Student: The target is a DUF2442 domain-containing protein from Parabacteroides goldsteinii.

Target sequence: MILLVTSAEYLGKYSLLCTFNNGEKRKVDLTPLLEYPAYKELADEKEFIRYGVDGTVFWANGADIAPEYLLEHGVEC

Starting minibinder: GPEEALKSPILQELFKEMLELYEKVEDDPEAMQEVIKALAKKMEEVGVPYEEFENFLEAYMKEIAKGSPEAQLRQGPFMRFMVKALQQYEKLQ

In silico complex, binder last:
């Protein structure tokens, strides 16, 4: 099965509430990803909140996050 | 299975064509949508089961994820395009 993100809500402090096509939900703190070059620009919160959802979370600069990462590193809620 | 799907000559040829089309339209959202619809219809014409396309994509995504922690985090725009084509094909089922 290909895991997909179906929605993502911004909770503040670089955290997203993600829902998945398998019925799961996760609250994910994405602060750790900001240290990687591909995500460095998203440390500006105004840029971070400009994400989209299209099978996963992505940004206009080409950055995205694998749904598997969001599921594995998120907290059940 | 996913490993066997990666070896399919039919699926390999189809994915090569998909990449070529993606590269032509990656900067044009309207053209992208038309290509996605056309690819889904082509998948139907080829007659390969939905599960076989899903297995191929799953295995390909696993191969892309090898390497650095950053690579394991990301899928990439082409992978999102491939997922959308599969989703559109699913609707035709």

Tutor: All structures and binding effects here are computed rather than measured, so they may be mistaken.

Student: The binder's Arg80 lies against the target's Thr56 and Phe58 and forms a salt bridge with its Asp64. What does R80Q do?

Tutor: It is predicted to destabilize the complex greatly, and no reliable binding arrangement emerges. Glutamine is shorter and neutral, so losing the charge pair is a likely cause. The starting design remains the current lead.

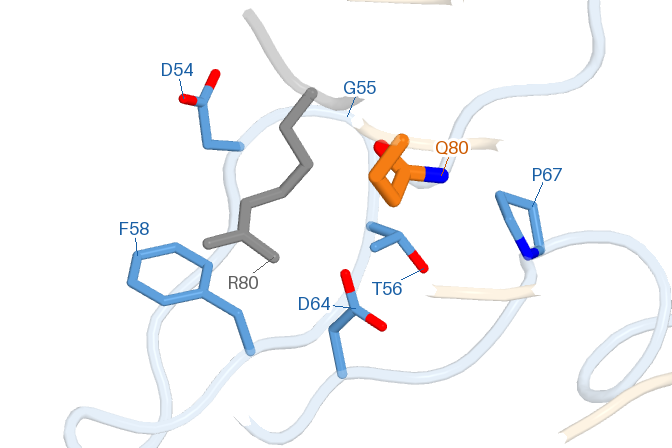
R80Q, with the old side chain gray, the new one orange, and target residues including Thr56, Phe58 and Asp64 blue. These views use one predicted model apiece and draw its polar contacts as dashes; a bond that most other predictions lack is treated as absent in the text.

Student: What about Q87W? The binder's Gln87 only grazes the target's Leu4.

Tutor: Computed binding goes down sharply, and the binder's placement becomes uncertain. The bulky tryptophan may not fit at this edge, though there are no contacts to confirm that.

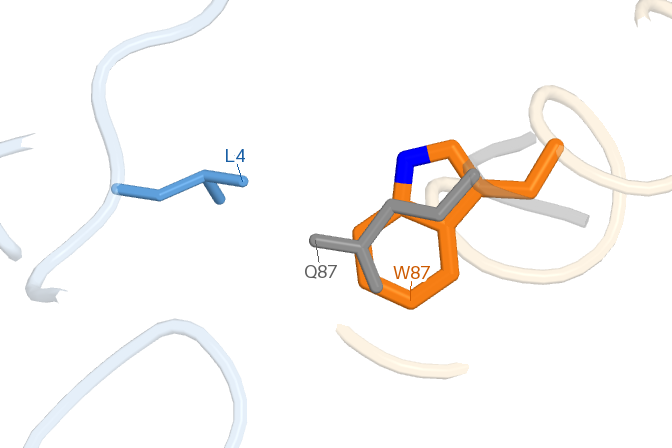
Q87W beside the target's Leu4.

Student: The binder's Glu54 rests on the target's Met1 and Ile2. How does E54K fare?

Tutor: It comes out far behind in the prediction, without a dependable bound structure. Met1 begins the target chain, so its positive amino group may welcome a nearby acid and repel lysine.

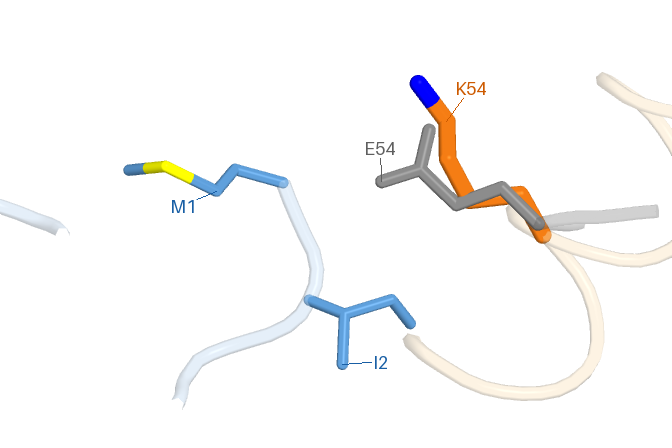
E54K beside the target's Met1 and Ile2.

Student: The binder's Leu73 nestles among the target's Tyr36, Tyr39 and Tyr69, with a backbone hydrogen bond to its Ala66. And L73I?

Tutor: Predicted affinity decreases, and the variant cannot be placed with confidence. Isoleucine branches closer to the backbone, which might be awkward in this particular design, but the cause is unclear.

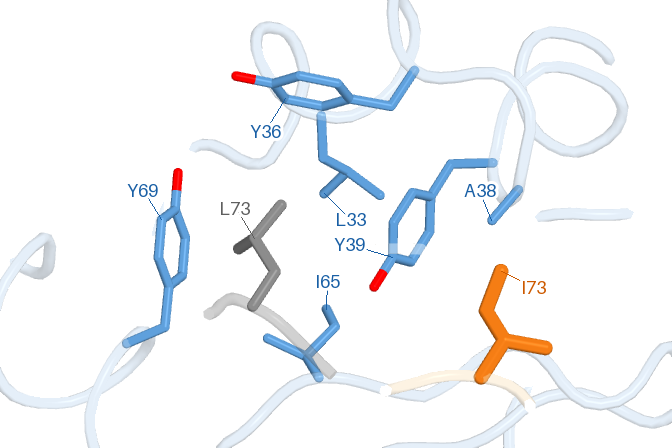
L73I laid onto the earlier design's pose, among target residues including Tyr36, Tyr39 and Tyr69.

Student: P69T replaces a binder proline that leans on the target's Tyr36. What happens?

Tutor: The edit is computed to be favorable, and this variant becomes the current lead. Threonine only brushes that tyrosine, so the contacts don't explain the gain. Perhaps removing the rigid proline lets its helix settle differently.

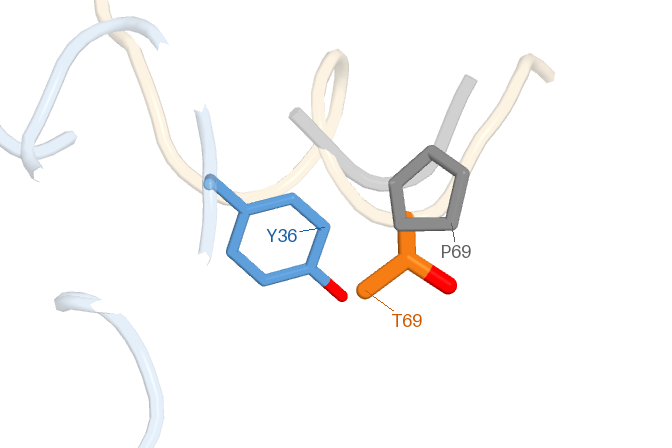
P69T next to the target's Tyr36.

Student: With P69T kept, the binder's loop residue Gln75 touches the target's Ala66, and its backbone hydrogen-bonds to the target's Asp64. What does Q75F give?

Tutor: Computed binding goes down. Phenylalanine keeps those contacts and adds the target's Leu4, Thr56 and Pro67. Meanwhile the binder's Val83 and Leu86 leave the target's Ile2, the valine shifting to Leu4. The ring may not suit this site despite touching more of it.

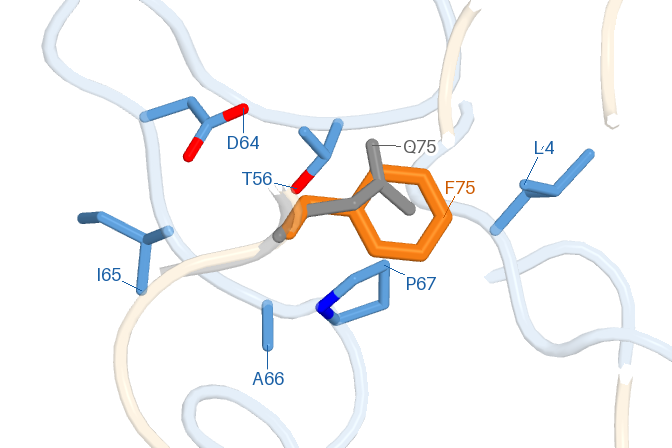
Q75F with the target's Leu4, Thr56, Asp64, Ala66 and Pro67.

Student: Next door, the binder's Arg74 now only skims the target's Tyr39, Asp64, Ile65 and Ala66. How about R74D?

Tutor: It is computed to be strongly unfavorable. The aspartate makes no lasting contact, and other contacts rearrange, with the binder's Glu54 losing a hydrogen bond to the backbone of the target's Ile2. Repulsion from the target's Asp64 is a plausible cause.

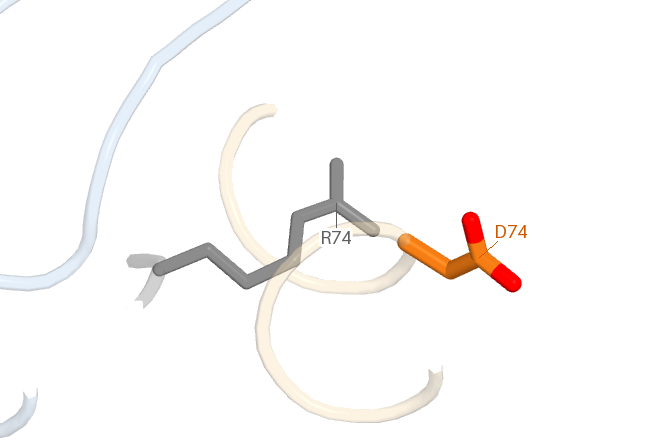
R74D, with the old binder laid onto the new pose and no target residue near enough to draw.

Student: Consider K42A/E54K/K84E. The binder's Lys42 has no stable contact, Glu54 sits against the target's Met1 and Ile2, and the binder's Lys84 pairs with the target's Asp54.

Tutor: Predicted affinity decreases steeply, leaving no trustworthy pose. E54K was already costly alone, and K84E would turn a salt bridge into two facing acids, but the shares of the three edits cannot be separated.

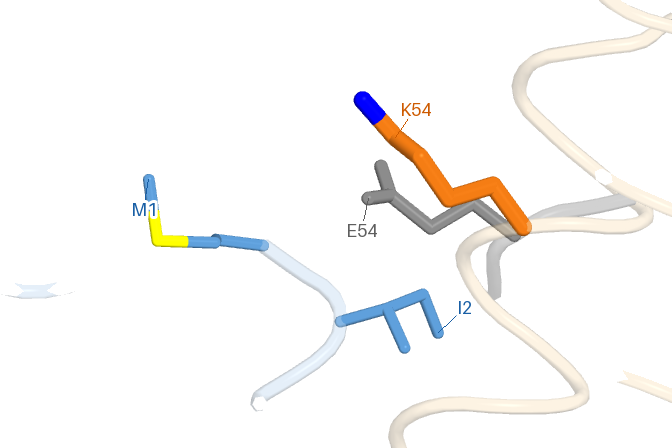
The E54K edit of this variant, near the target's Met1 and Ile2.

Student: In the current lead, Leu73 contacts the target's Leu33, Tyr36 and Tyr69 and keeps its backbone bond. What follows from L73G?

Tutor: The variant falls far behind in the prediction, and where it would sit is unresolved. Glycine has no side chain to fill this hydrophobic pocket and probably loosens the helix too.

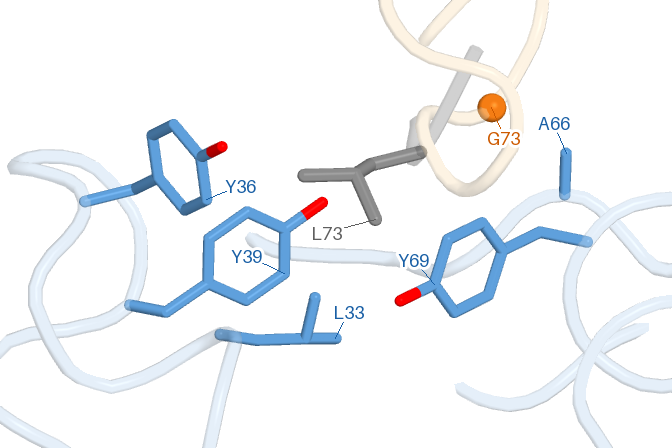
L73G laid onto the earlier design's pose, with the target's Leu33, Tyr36, Tyr39, Ala66 and Tyr69.

Student: Back at the binder's Gln75, beside the target's Asp64 and Ala66, what does Q75Y do?

Tutor: It is predicted to destabilize the complex. Tyrosine keeps the backbone bond and meets the target's Thr56, Ala66 and Pro67, while the binder's Leu86 leaves the target's Ile2. Its hydroxyl gains no hydrogen bond to the target, so, like phenylalanine, it seems to add bulk without a useful polar interaction.

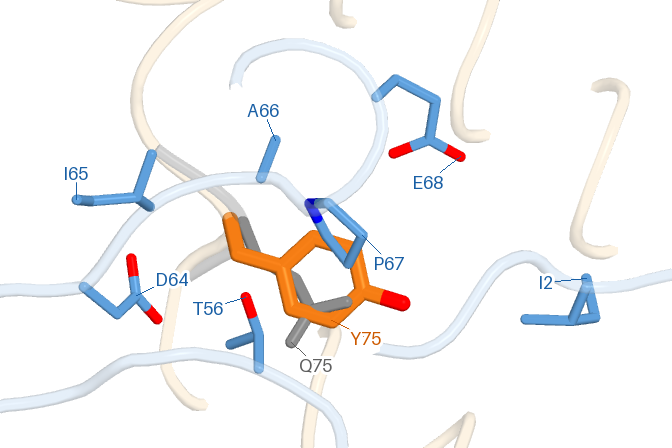
Q75Y with the target's Thr56, Asp64, Ala66 and Pro67.

Student: And L57M/E58D/P77F? The binder's Leu57 and Pro77 lightly touch the target's Ile2 and Asp64, respectively. Its Glu58 lies along the target's Met1 and Ile2, hydrogen-bonding to the Met1 backbone.

Tutor: Computed binding goes down a long way, with no convincing arrangement of the pair. The shorter aspartate might lose reach, or phenylalanine might crowd the interface, but no single edit can be blamed.

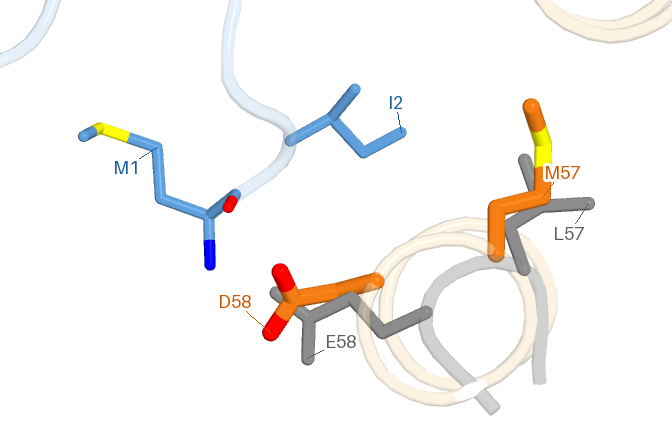
E58D and L57M near the target's Met1 and Ile2.

Student: What if the only edit is P77A, at that binder proline grazing the target's Asp64?

Tutor: That is computed to be unfavorable. Alanine makes the same faint contact, but the binder's Met61 and Leu86 leave the target's Ile2, and its Glu54 loses the hydrogen bond there. Its Met61 and Ala65 now meet the target's Glu68. The proline may help orient the binder's helices.

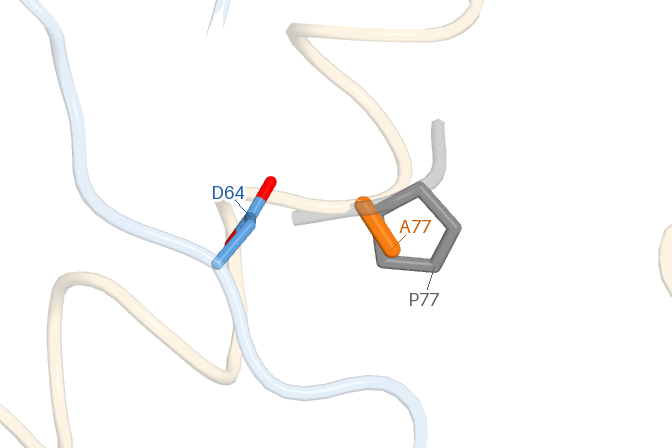
P77A beside the target's Asp64.

Student: How does E70D/Q75R/V83S do? The binder's Glu70 just reaches the target's Ala38, its Gln75 meets the target's Asp64 and Ala66, and its Val83 rests on the target's Ile2.

Tutor: Predicted affinity is about unchanged, so the current lead stays. The arginine gains a salt bridge to the target's Glu68 and a hydrogen bond to its Leu3 backbone. The aspartate has no steady partner, and the serine hardly reaches the target's Ile2. Gains and losses may cancel.

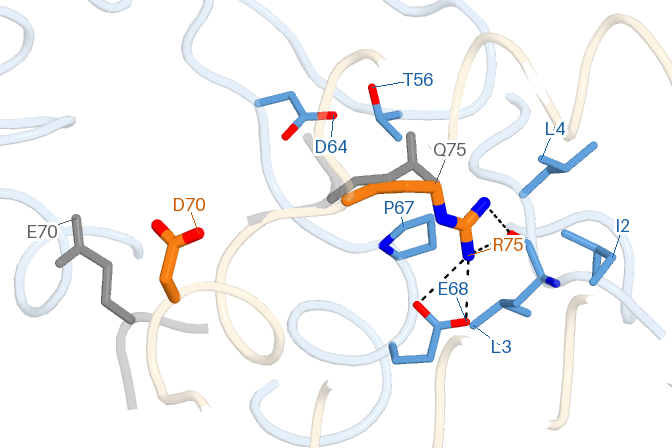
Q75R and E70D, with target residues including Leu3, Thr56, Asp64 and Glu68.

Student: And Q75R alone, replacing that same glutamine by the target's Asp64 and Ala66?

Tutor: It is predicted to stabilize the complex greatly, and joins P69T in the current lead. Arginine keeps the backbone bond to the target's Asp64, stretches along Thr56 and Pro67, and again engages Glu68 and the Leu3 backbone. Its flexible stem and charged tip probably supply what the rings could not. This also implies that E70D, V83S or both offset the benefit in the previous variant.

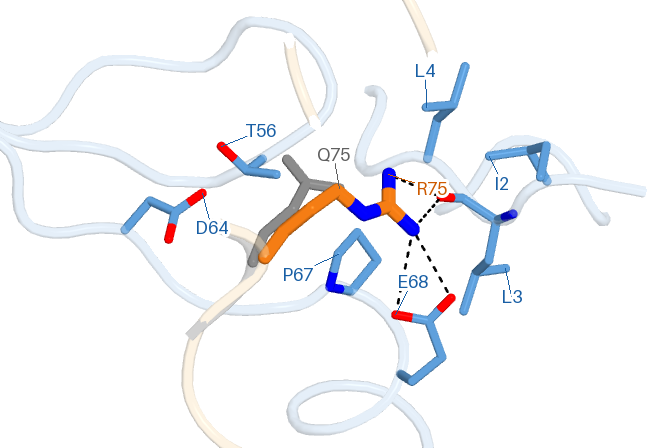
Q75R with the target's Leu3, Thr56, Asp64, Pro67 and Glu68.

Student: From there, what about R74M? The binder's Arg74 has only glancing contact with the target's Tyr39, Asp64 and Ala66.

Tutor: Computed binding holds about level, and the edit is not kept. Methionine settles against the target's Tyr39 and Asp64. A positive charge seems dispensable here, although a negative one was costly.

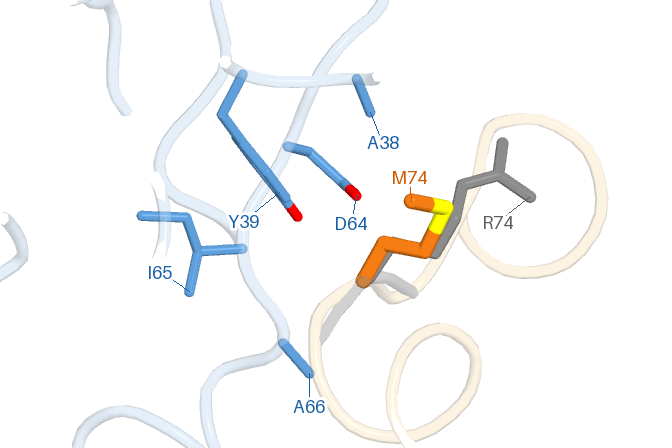
R74M near the target's Tyr39, Asp64 and Ala66.

Student: The binder's Asn55 sits in a helix without any persistent target contact. What does N55D change?

Tutor: The prediction is essentially a tie, so the current lead stands. Aspartate finds no partner on the target either, which probably explains the indifference.

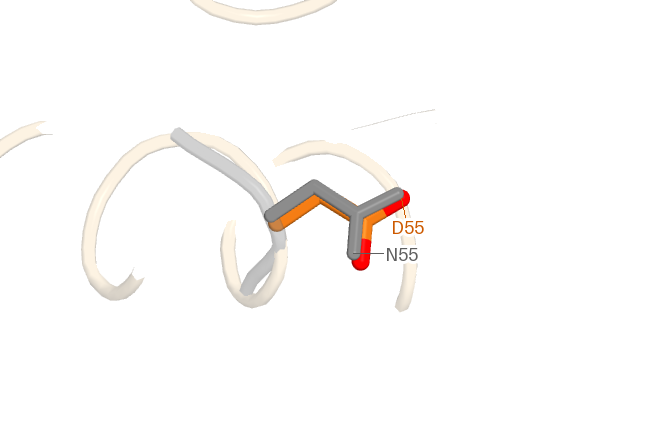
N55D, with no target residue close enough to show.

Student: Take E58L/L73I/R74M. The binder's Glu58 contacts the target's Met1 and Ile2, with its hydrogen bond to Met1. Its Leu73 sits among the target's Leu33 and three tyrosines, and its Arg74 skims the target's Tyr39, Asp64 and Ala66.

Tutor: This variant comes out ahead in the prediction and becomes the current lead. The binder's Leu58 gives up the hydrogen bond but still covers both hydrophobic residues, Ile73 retains the pocket contacts, and Met74 touches only lightly. Leucine may suit that greasy patch, but E58L never appears alone. Since L73I fell behind in the starting design and R74M was neutral, the edits may depend on their context.

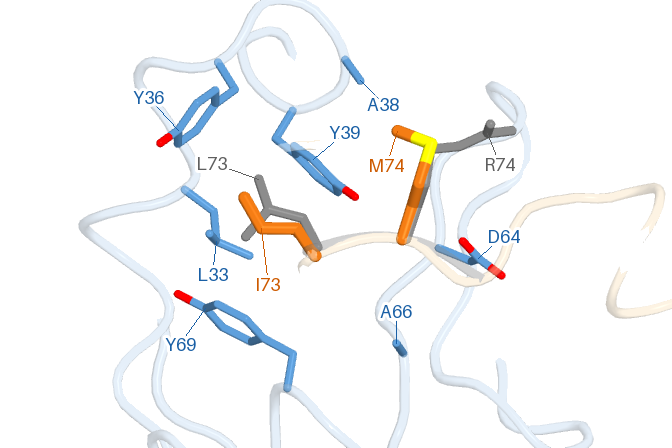
L73I and R74M with the target's Leu33, Tyr36, Tyr39, Asp64 and Tyr69.

Student: The binder's Ile73 now contacts the target's Leu33, Tyr36, Tyr39 and Tyr69, with the backbone bond to Ala66. What about I73P?

Tutor: Predicted affinity decreases. Proline keeps the bond but loses the target's Tyr36 and Tyr39, and the binder's Glu70 also leaves that Tyr36. New contacts from the binder's Ala71 to the target's Glu68, Tyr69 and Glu72 apparently fail to make up for a less well filled pocket.

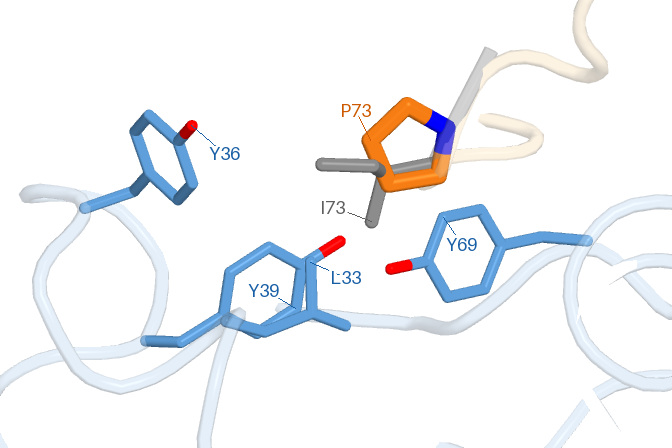
I73P among the target's Leu33, Tyr36, Tyr39 and Tyr69.

Student: Which design is best overall?

Tutor: The one carrying E58L/P69T/L73I/R74M/Q75R, which is far ahead of the start in the prediction and has a confidently modelled interface.

Final sequence: GPEEALKSPILQELFKEMLELYEKVEDDPEAMQEVIKALAKKMEEVGVPYEEFENFLLAYMKEIAKGSTEAQIMRGPFMRFMVKALQQYEKLQ

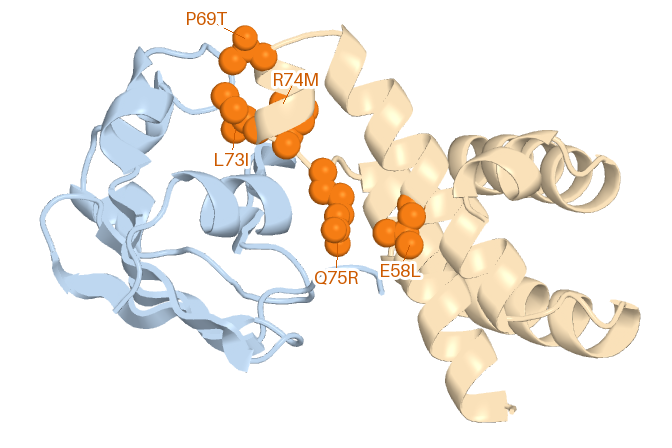
The whole final complex, with the target pale blue, the binder pale orange, and side chains that differ from the start as orange spheres.

Student: So what does this target want from a binder?

Tutor: The predictions favor positive side chains facing the target's acids: the binder's Arg75, Arg80 and Lys84 pair with the target's Glu68, Asp64 and Asp54, respectively. Single edits support both arginines, while the case for the lysine is less direct.

They also favor a substantial aliphatic residue at binder position 73, leucine or isoleucine depending on context, in the pocket formed by the target's Leu33, Tyr36, Tyr39 and Tyr69. Backbone hydrogen bonds to the target's Ala66 and Asp64 hold that residue and the following loop in place. The binder's Leu57, Leu58, Met61, Val83 and Leu86 make a hydrophobic cover for the target's Ile2. Elsewhere on the binder, glutamate is worth keeping at 54, threonine does better than proline at 69, and proline does better than alanine at 77.

The predictions argue against lysine at binder position 54, glycine or proline at 73, aspartate at 74, aromatic rings at 75, glutamine at 80 and tryptophan at 87. They reward side chains that match the local charge and shape more than ones that simply touch more of the target.